Engineer: How does a small helical binder grip a surface where aromatic and other nonpolar side chains lie among acidic and polar ones? It has to cover the greasy parts without stranding polar groups away from water. Our target is a lipocalin-like domain-containing protein from Bacteroidota.

Target sequence: MKKLILPILLLAFTLSGCYYDDGPVISLRTPEARLVNKWKYQKFTQNGMDITSTYAHSWAEFKKDKNASFYDDATDYSYYGTWEFSDDFKTLYIDYIDDSSNVWSVDYTILKLRNKEIWMTTDMGSVTQRIELVEY

Starting minibinder sequence: QITLLEFFLEGFKRALKKAERKVSEADPEEIIEYIDDLLVYGEVQKEQGENILEEAGLEEEAEEYEKYAEEFEEILEEVLEKVES

The predicted pose of the binder on its target:
């Protein structure tokens, strides 16, 4: 039957070309599922200056319950907060909360969000940062 | 409760406390590299903390924070001078 030959050829074609990492399983992951992990700093620049070395032993963790924690090795101290994506997932909002209920916020523009890699930027008036995170 | 200014100032105090311990444990070349990195950290924190305070309408607090950040830099520069002499 002509119909049987055609489906078999299409299946062979799809099998040989469709087993890349970004297949159906990867396309079903939400941005939140990709973000929920522990991350270390691969690159960090501020106003064009590479400051990665001061963050070499620092880390960030985003949890499924929308909590976040950030270890700052320079001060040997952890900050806590919450995270939320914009509706289009292009912006990551982070609200920092200390034990005294002080809150401040940073908006990160997402450039890349993969299972093991995040690139993001922020512009805080006179301060521009670019951050590259990799899985811890 | 502590104020937003006090929260950011505690960061500089913690960094100086860690630096004091690190300097007592390391050789001169390691100390120089560490202090140079910490000077960069100080500039990052000065710019970020000042900007956050100004955006919150806390301009007097931002000025005080900048003064503390400059003192942090001066302390670290004095350490470098002693190590290099």
């Amino acid at each position: 039957m002509k119909k049987l030959i055609l489906p078999i050829l299409l299946l062979a074609f799809t099998l040989s070309g469709c087993y890349y990492d970004d297949g159906p399983v990867i396309s079903l992951r939400t941005p939140e599922a990709r973000l929920v992990n522990k991350w270390k700093y691969q690159k960090f620049t501020q106003n064009g200056m590479d400051i990665t070395s001061t963050y070499a032993h620092s880390w960030a963790e985003f949890k499924k319950d929308k909590n976040a924690s950030f270890y700052d090795d320079a001060t040997d101290y952890s900050y806590y907060g919450t995270w939320e994506f914009s509706d289009d997932f292009k912006t990551l909002y982070i609200d920092y909360i200390d034990d005294s209920s002080n809150v401040w916020s940073v908006d990160y523009t997402i450039l890349k969000l993969r299972n093991k890699e995040i690139w993001m930027t922020t512009d805080m008036g006179s301060v521009t940062q670019r951050i590259e995170l990799v899985e811890y | 409760q502590i104020t937003l200014l006090e929260f950011f100032l505690e960061g500089f105090k913690r960094a100086l406390k860690k630096a004091e311990r690190k300097v007592s444990e390391a050789d001169p070349e390691e100390i120089i590299e560490y202090i140079d990195d910490l000077l960069v950290y100080g500039e990052v924190q000065k710019e970020q903390g000042e900007n956050i305070l100004e955006e919150a309408g806390l301009e007097e607090e931002a000025e005080e924070y900048e003064k503390y950040a400059e003192e942090f830099e001066e302390i670290l520069e004095e350490v470098l001078e002693k190590v290099e002499s």

Analyst: The binder meets that surface mainly with its first and second helices. Every structure and binding outcome here is computed, and none is measured. Each mutant is compared with the template, meaning the best design so far.

Engineer: What happens when the binder takes Gln1 to Leu, in its opening loop, with Ile52 to Val, in the second helix?

Analyst: The pair is predicted to destabilize the complex. In the template, Gln1 only grazes the target's Ser100, while Ile52 rests on the target's Trp104. The mutant has no reliable placement, so neither replacement can be singled out.

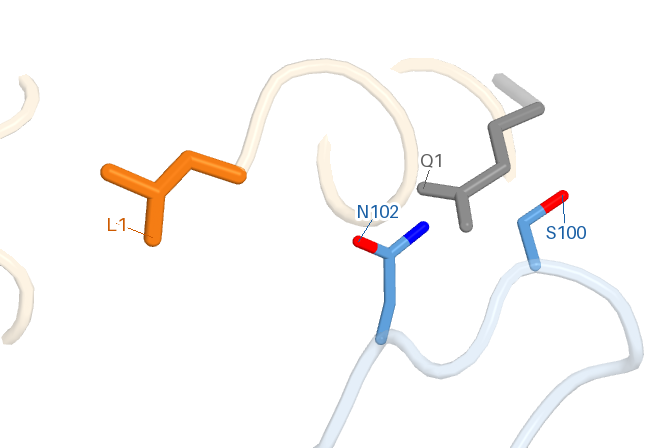
Gln1 to Leu, overlaid on the earlier pose, with the old side chain gray, the new one orange, and target Ser100 and Asn102 blue. The close-ups each come from a single predicted structure, whose polar contacts are dashed; the description keeps to bonds found in a majority of the models.

Engineer: And Gln45 to Phe, in the second helix?

Analyst: This is predicted to destabilize the complex. Gln45 just brushes the target's Tyr55, and with Phe the binder finds no convincing pose. So light a contact does not explain the loss, but a nearby aromatic residue evidently does not guarantee a home for another ring.

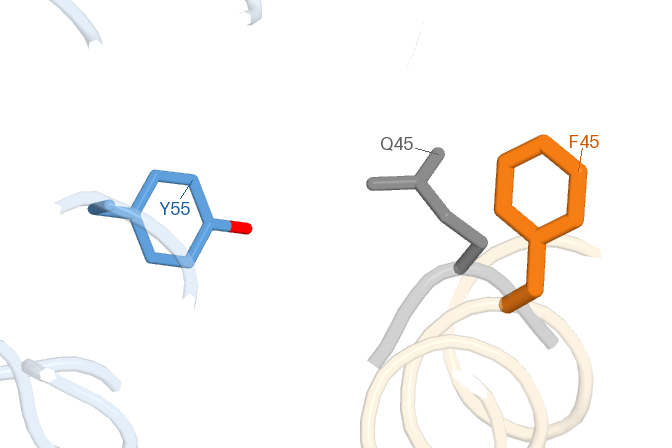
Gln45 to Phe, overlaid on the earlier pose, with target Tyr55.

Engineer: What about Gly11 to Phe, in the first helix?

Analyst: It is predicted to stabilize the complex greatly. Gly11 hardly reaches the target's Thr75, whereas Phe11 lies against the target's Tyr79. The ring probably fills space that glycine leaves empty, and it also suits a helix better. Binder Phe7 loses contact with target Trp104, and binder Val40 with target Ile51 and Thr54, yet this mutant becomes the template.

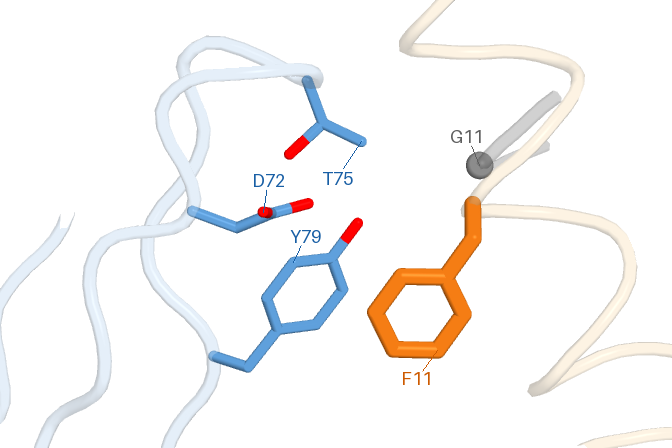
Gly11 to Phe, with target Asp72, Thr75 and Tyr79.

Engineer: How does Gln1 to Arg fare alongside Phe8 to Leu, in the first helix?

Analyst: Together they are predicted to destabilize the complex severely. Gln1 hydrogen bonds to the target's Ser101 in this template, but Arg1 only skims it. Phe8 sits against the target's Trp104, while Leu8 holds no lasting contact. Either the lost hydrogen bond or the lost aromatic packing could be responsible.

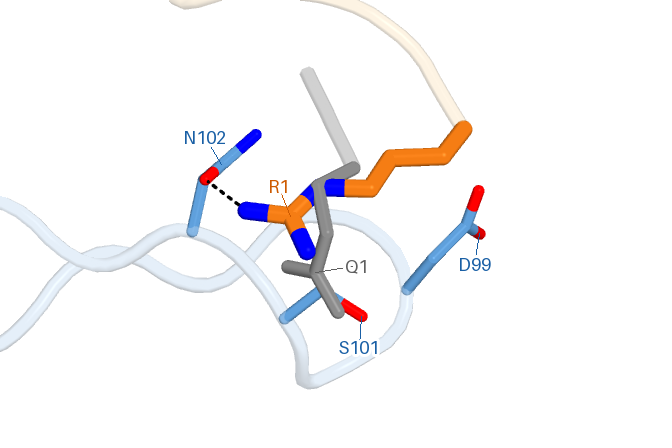
Gln1 to Arg, with target Asp99, Ser101 and Asn102.

Engineer: What does Gln48 to Phe do in the second helix?

Analyst: A large destabilization of the complex is predicted. Gln48 leans on the target's Met124 and hydrogen bonds to its Gln129, and the mutant cannot be placed with confidence. Phe cannot make that bond, and its ring may be hard to fit among this template's side chains.

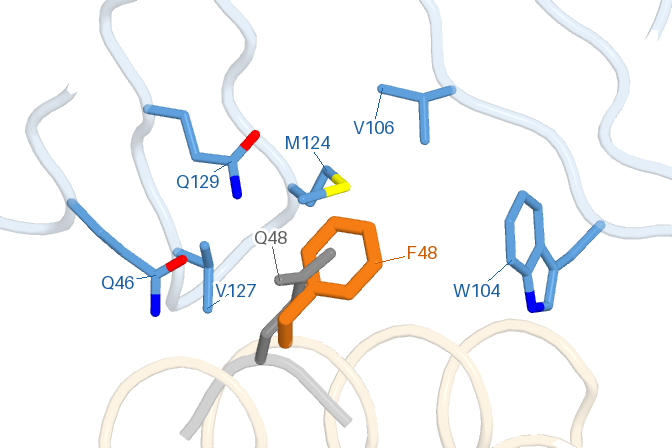
Gln48 to Phe, with target Gln46, Trp104, Val106, Met124, Val127 and Gln129.

Engineer: And Tyr41 to Glu, in the same helix?

Analyst: That is predicted to destabilize the complex sharply. Tyr41 covers the target's Thr54, Asp72 and Ala74 and hydrogen bonds to Asp72. No dependable pose emerges with Glu, which plausibly gives up that coverage while bringing a negative charge near the aspartate.

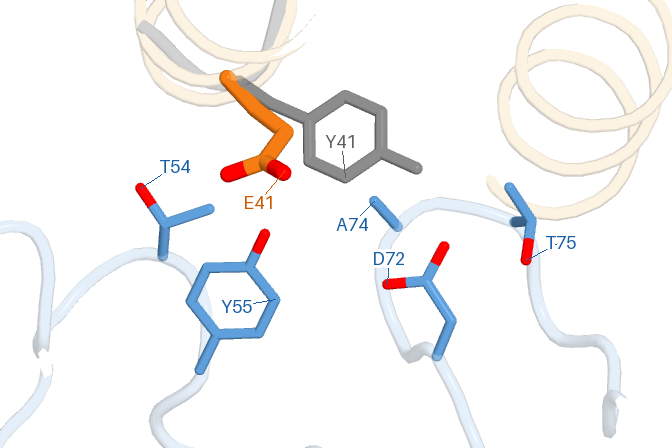
Tyr41 to Glu, overlaid on the earlier pose, with target Thr54, Tyr55, Asp72, Ala74 and Thr75.

Engineer: What comes of Ala62 to Ile, in the third helix?

Analyst: The complex is predicted to be much less stable. Neither side chain keeps contact with the target, so there is no direct explanation. Other contacts rearrange, with binder Phe7 trading target Val103 for Asp98 and Trp104, and binder Gln48 leaving target Met124. The larger, branched side chain may disturb how the binder's own helices fit together.

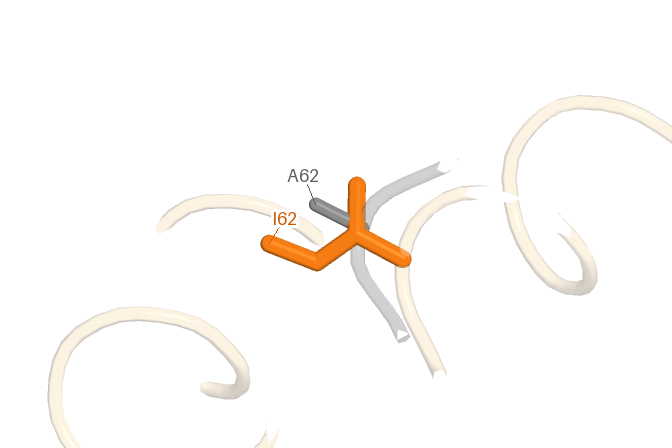
Ala62 to Ile, with no target residue close enough to be drawn.

Engineer: What about Tyr41 to Arg combined with Ile52 to Val?

Analyst: This combination is predicted to stabilize the complex. Arg41 keeps the packing against the target's Thr54, adds packing and a hydrogen bond with its Tyr55, and forms a salt bridge with its Asp72, where Tyr made a hydrogen bond. Val52 stays on target Trp104 but lacks the contact Ile had with Met124. Meanwhile binder Phe11 moves from target Tyr79 to Ala74 and Thr75, and binder Phe7 regains target Trp104.

A positive charge beside Asp72 is an appealing explanation, and it fits the result with Glu, but neither replacement is tested alone. Both enter the template.

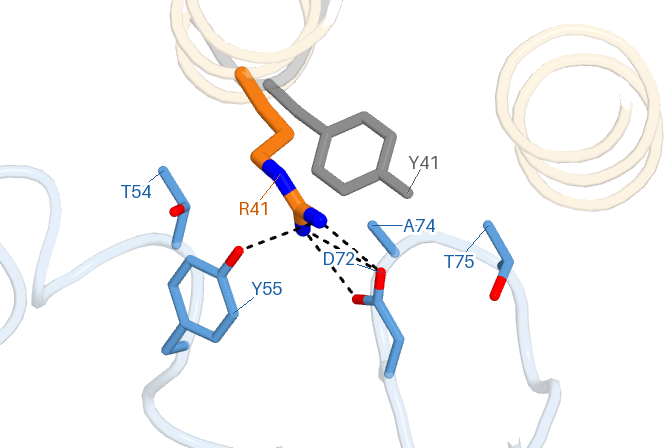
Tyr41 to Arg, with target Thr54, Tyr55, Asp72, Ala74 and Thr75.

Engineer: And Leu4 to Phe with Phe8 to Leu, both in the first helix?

Analyst: The exchange is predicted to destabilize the complex heavily. Leu4 touches the target's Val103 and Trp104, but Phe4 keeps only Trp104. Leu8 again fails to hold that tryptophan, and binder Phe7 loses target Tyr96 and Val103. Both mutants containing Leu8 fare badly, which suggests the ring matters at that position, although each carries another replacement.

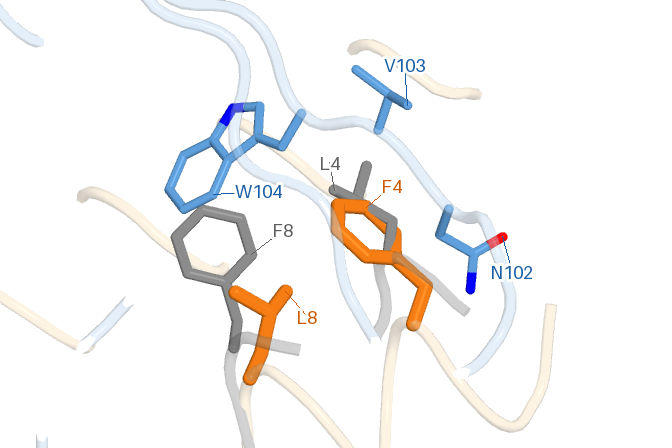
Leu4 to Phe and Phe8 to Leu, with target Asn102, Val103 and Trp104.

Engineer: How about Glu47 to Ser, in the second helix?

Analyst: The prediction is a less stable complex. Glu47 hydrogen bonds to the target's Gln46 and Asn47 and lies against its Val127. Ser47 keeps none of this, probably because it is too short. The whole pose shifts, and binder Phe7 comes off target Tyr79.

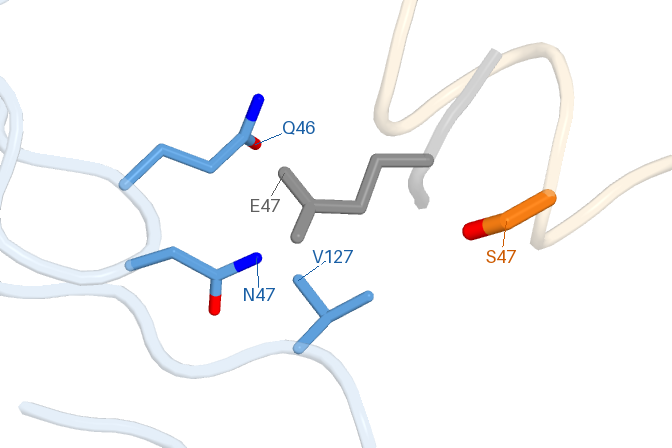
Glu47 to Ser, with target Gln46, Asn47 and Val127.

Engineer: What does Ala15 to Phe do in the first helix?

Analyst: It is predicted to destabilize the complex strongly. Ala15 is only in glancing contact with the target's Ala74 and Thr75, and the mutant settles into no trustworthy pose. There may be too little room beside that loop for a ring.

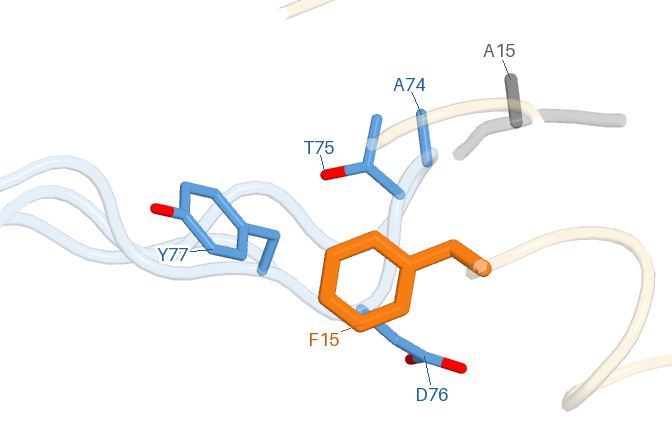
Ala15 to Phe, overlaid on the earlier pose, with target Ala74, Thr75, Asp76 and Tyr77.

Engineer: And Asn51 to Ala, in the second helix?

Analyst: Here the prediction is a more stable complex. Asn51 hydrogen bonds to the target's Ser126 and the backbone of its Met124, and rests on its Val127. Ala51 keeps only the Val127 contact, while binder Val52 gains target Met124 and binder Val40 regains target Thr54. Those hydrogen bonds may not repay the cost of taking an amide out of water, and alanine also favors a helix. The template now carries Ala51.

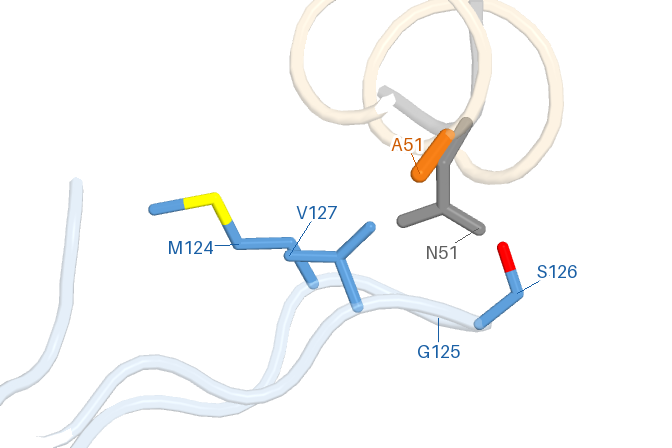
Asn51 to Ala, with target Met124, Gly125, Ser126 and Val127.

Engineer: What follows from Lys18 to Thr, in the first helix?

Analyst: A marked destabilization of the complex is predicted. Lys18 forms salt bridges with the target's Asp73 and Asp76 and hydrogen bonds to the Asp73 backbone. Thr18 still touches Asp76 and bonds to the target backbone at Thr75 and Asp76, but has no charge. Neutral hydrogen bonds seem a poor substitute at this acidic patch.

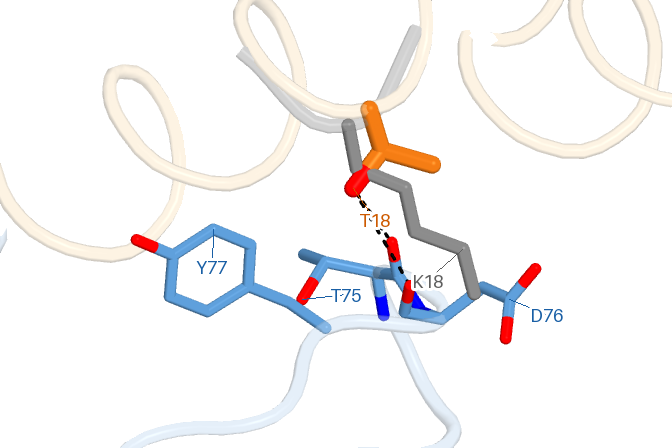
Lys18 to Thr, with the old binder overlaid on the new pose, beside target Thr75, Asp76 and Tyr77.

Engineer: And Phe11 to Arg, in that same helix?

Analyst: This is predicted to destabilize the complex substantially. Phe11 nestles against the target's Ala74 and Thr75, and with Arg the binder has no credible placement. Despite the aspartates nearby, this spot appears to call for nonpolar bulk, which neither Gly nor Arg supplies as Phe does.

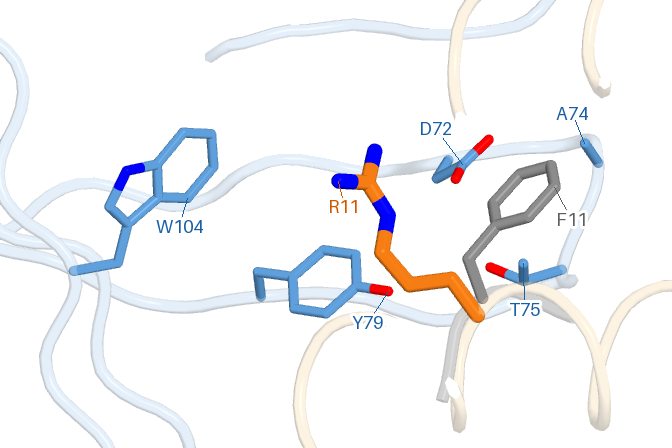
Phe11 to Arg, with target Asp72, Ala74, Thr75, Tyr79 and Trp104.

Engineer: What does Gln48 to Phe do on the current template?

Analyst: The predicted stability of the complex is essentially unchanged. Gln48 now rests only on the target's Met124, while Phe48 reaches its Trp104, Val127 and Gln129 as well. The wider contact brings no clear gain, so Gln stays.

The contrast with the earlier Phe48 mutant shows that context matters. The template has since acquired Arg41, Ala51 and Val52, and the smaller neighbors may make room for the ring. Gln48 also no longer has a hydrogen bond to lose.

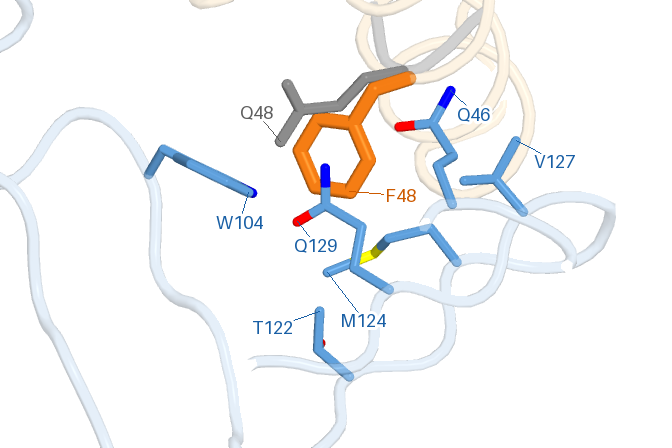
Gln48 to Phe, with target Gln46, Trp104, Thr122, Met124, Val127 and Gln129.

Engineer: And Ile75 to Leu, in the binder's third helix?

Analyst: It is predicted neither to stabilize nor to destabilize the complex appreciably. Neither residue holds a contact with the target, and their similar size probably preserves the fold. Binder Gln1 loses its hydrogen bond to target Ser101 at no evident cost. The template keeps Ile75.

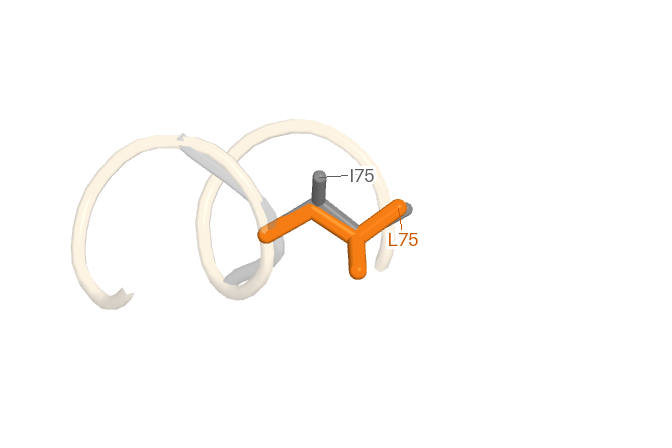
Ile75 to Leu, with no target residue close enough to be drawn.

Engineer: Which design comes out best overall?

Analyst: The one carrying Gly11 to Phe, Tyr41 to Arg, Asn51 to Ala and Ile52 to Val. It is predicted to form a far more stable complex than the starting design, and its interface is modelled with confidence.

Final sequence: QITLLEFFLEFFKRALKKAERKVSEADPEEIIEYIDDLLVRGEVQKEQGEAVLEEAGLEEEAEEYEKYAEEFEEILEEVLEKVES

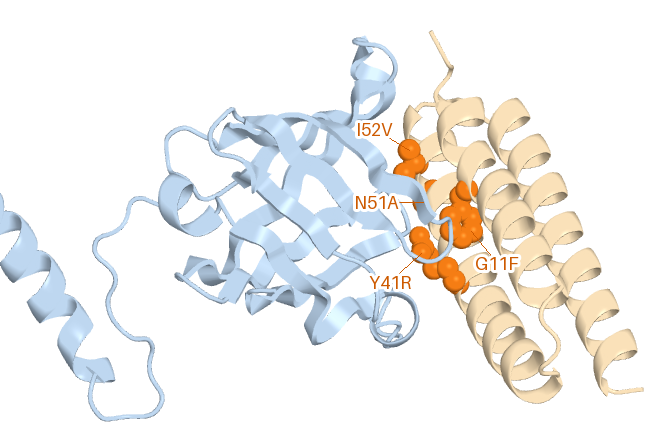
The whole final complex, with the target pale blue, the binder pale orange, and side chains that differ from the start as orange spheres.

Engineer: So what does this target want from a binder?

Analyst: The predictions favor a nonpolar core with charged and polar partners around it. Binder Leu4, Phe7, Phe8 and Val52 gather on target Trp104, with Phe7 also reaching Tyr79, Tyr96 and Val103. Binder position 11 favors a nonpolar ring against target Ala74 and Thr75, and position 51 a small nonpolar side chain against target Val127.

Around that core, the predictions favor long, positive side chains, with binder Lys18 at target Asp73 and Asp76 and, on less direct evidence, binder Arg41 at target Asp72. Binder position 47 favors a polar side chain long enough to reach target Gln46.

They disfavor an acid at binder position 41, Arg at 11, short polar residues at 18 or 47, and probably Leu at 8. Added bulk is also disfavored at 15 and 45, and at 62 even though it lies away from the interface. A ring at 48 is at best tolerated, depending on the rest of the binder.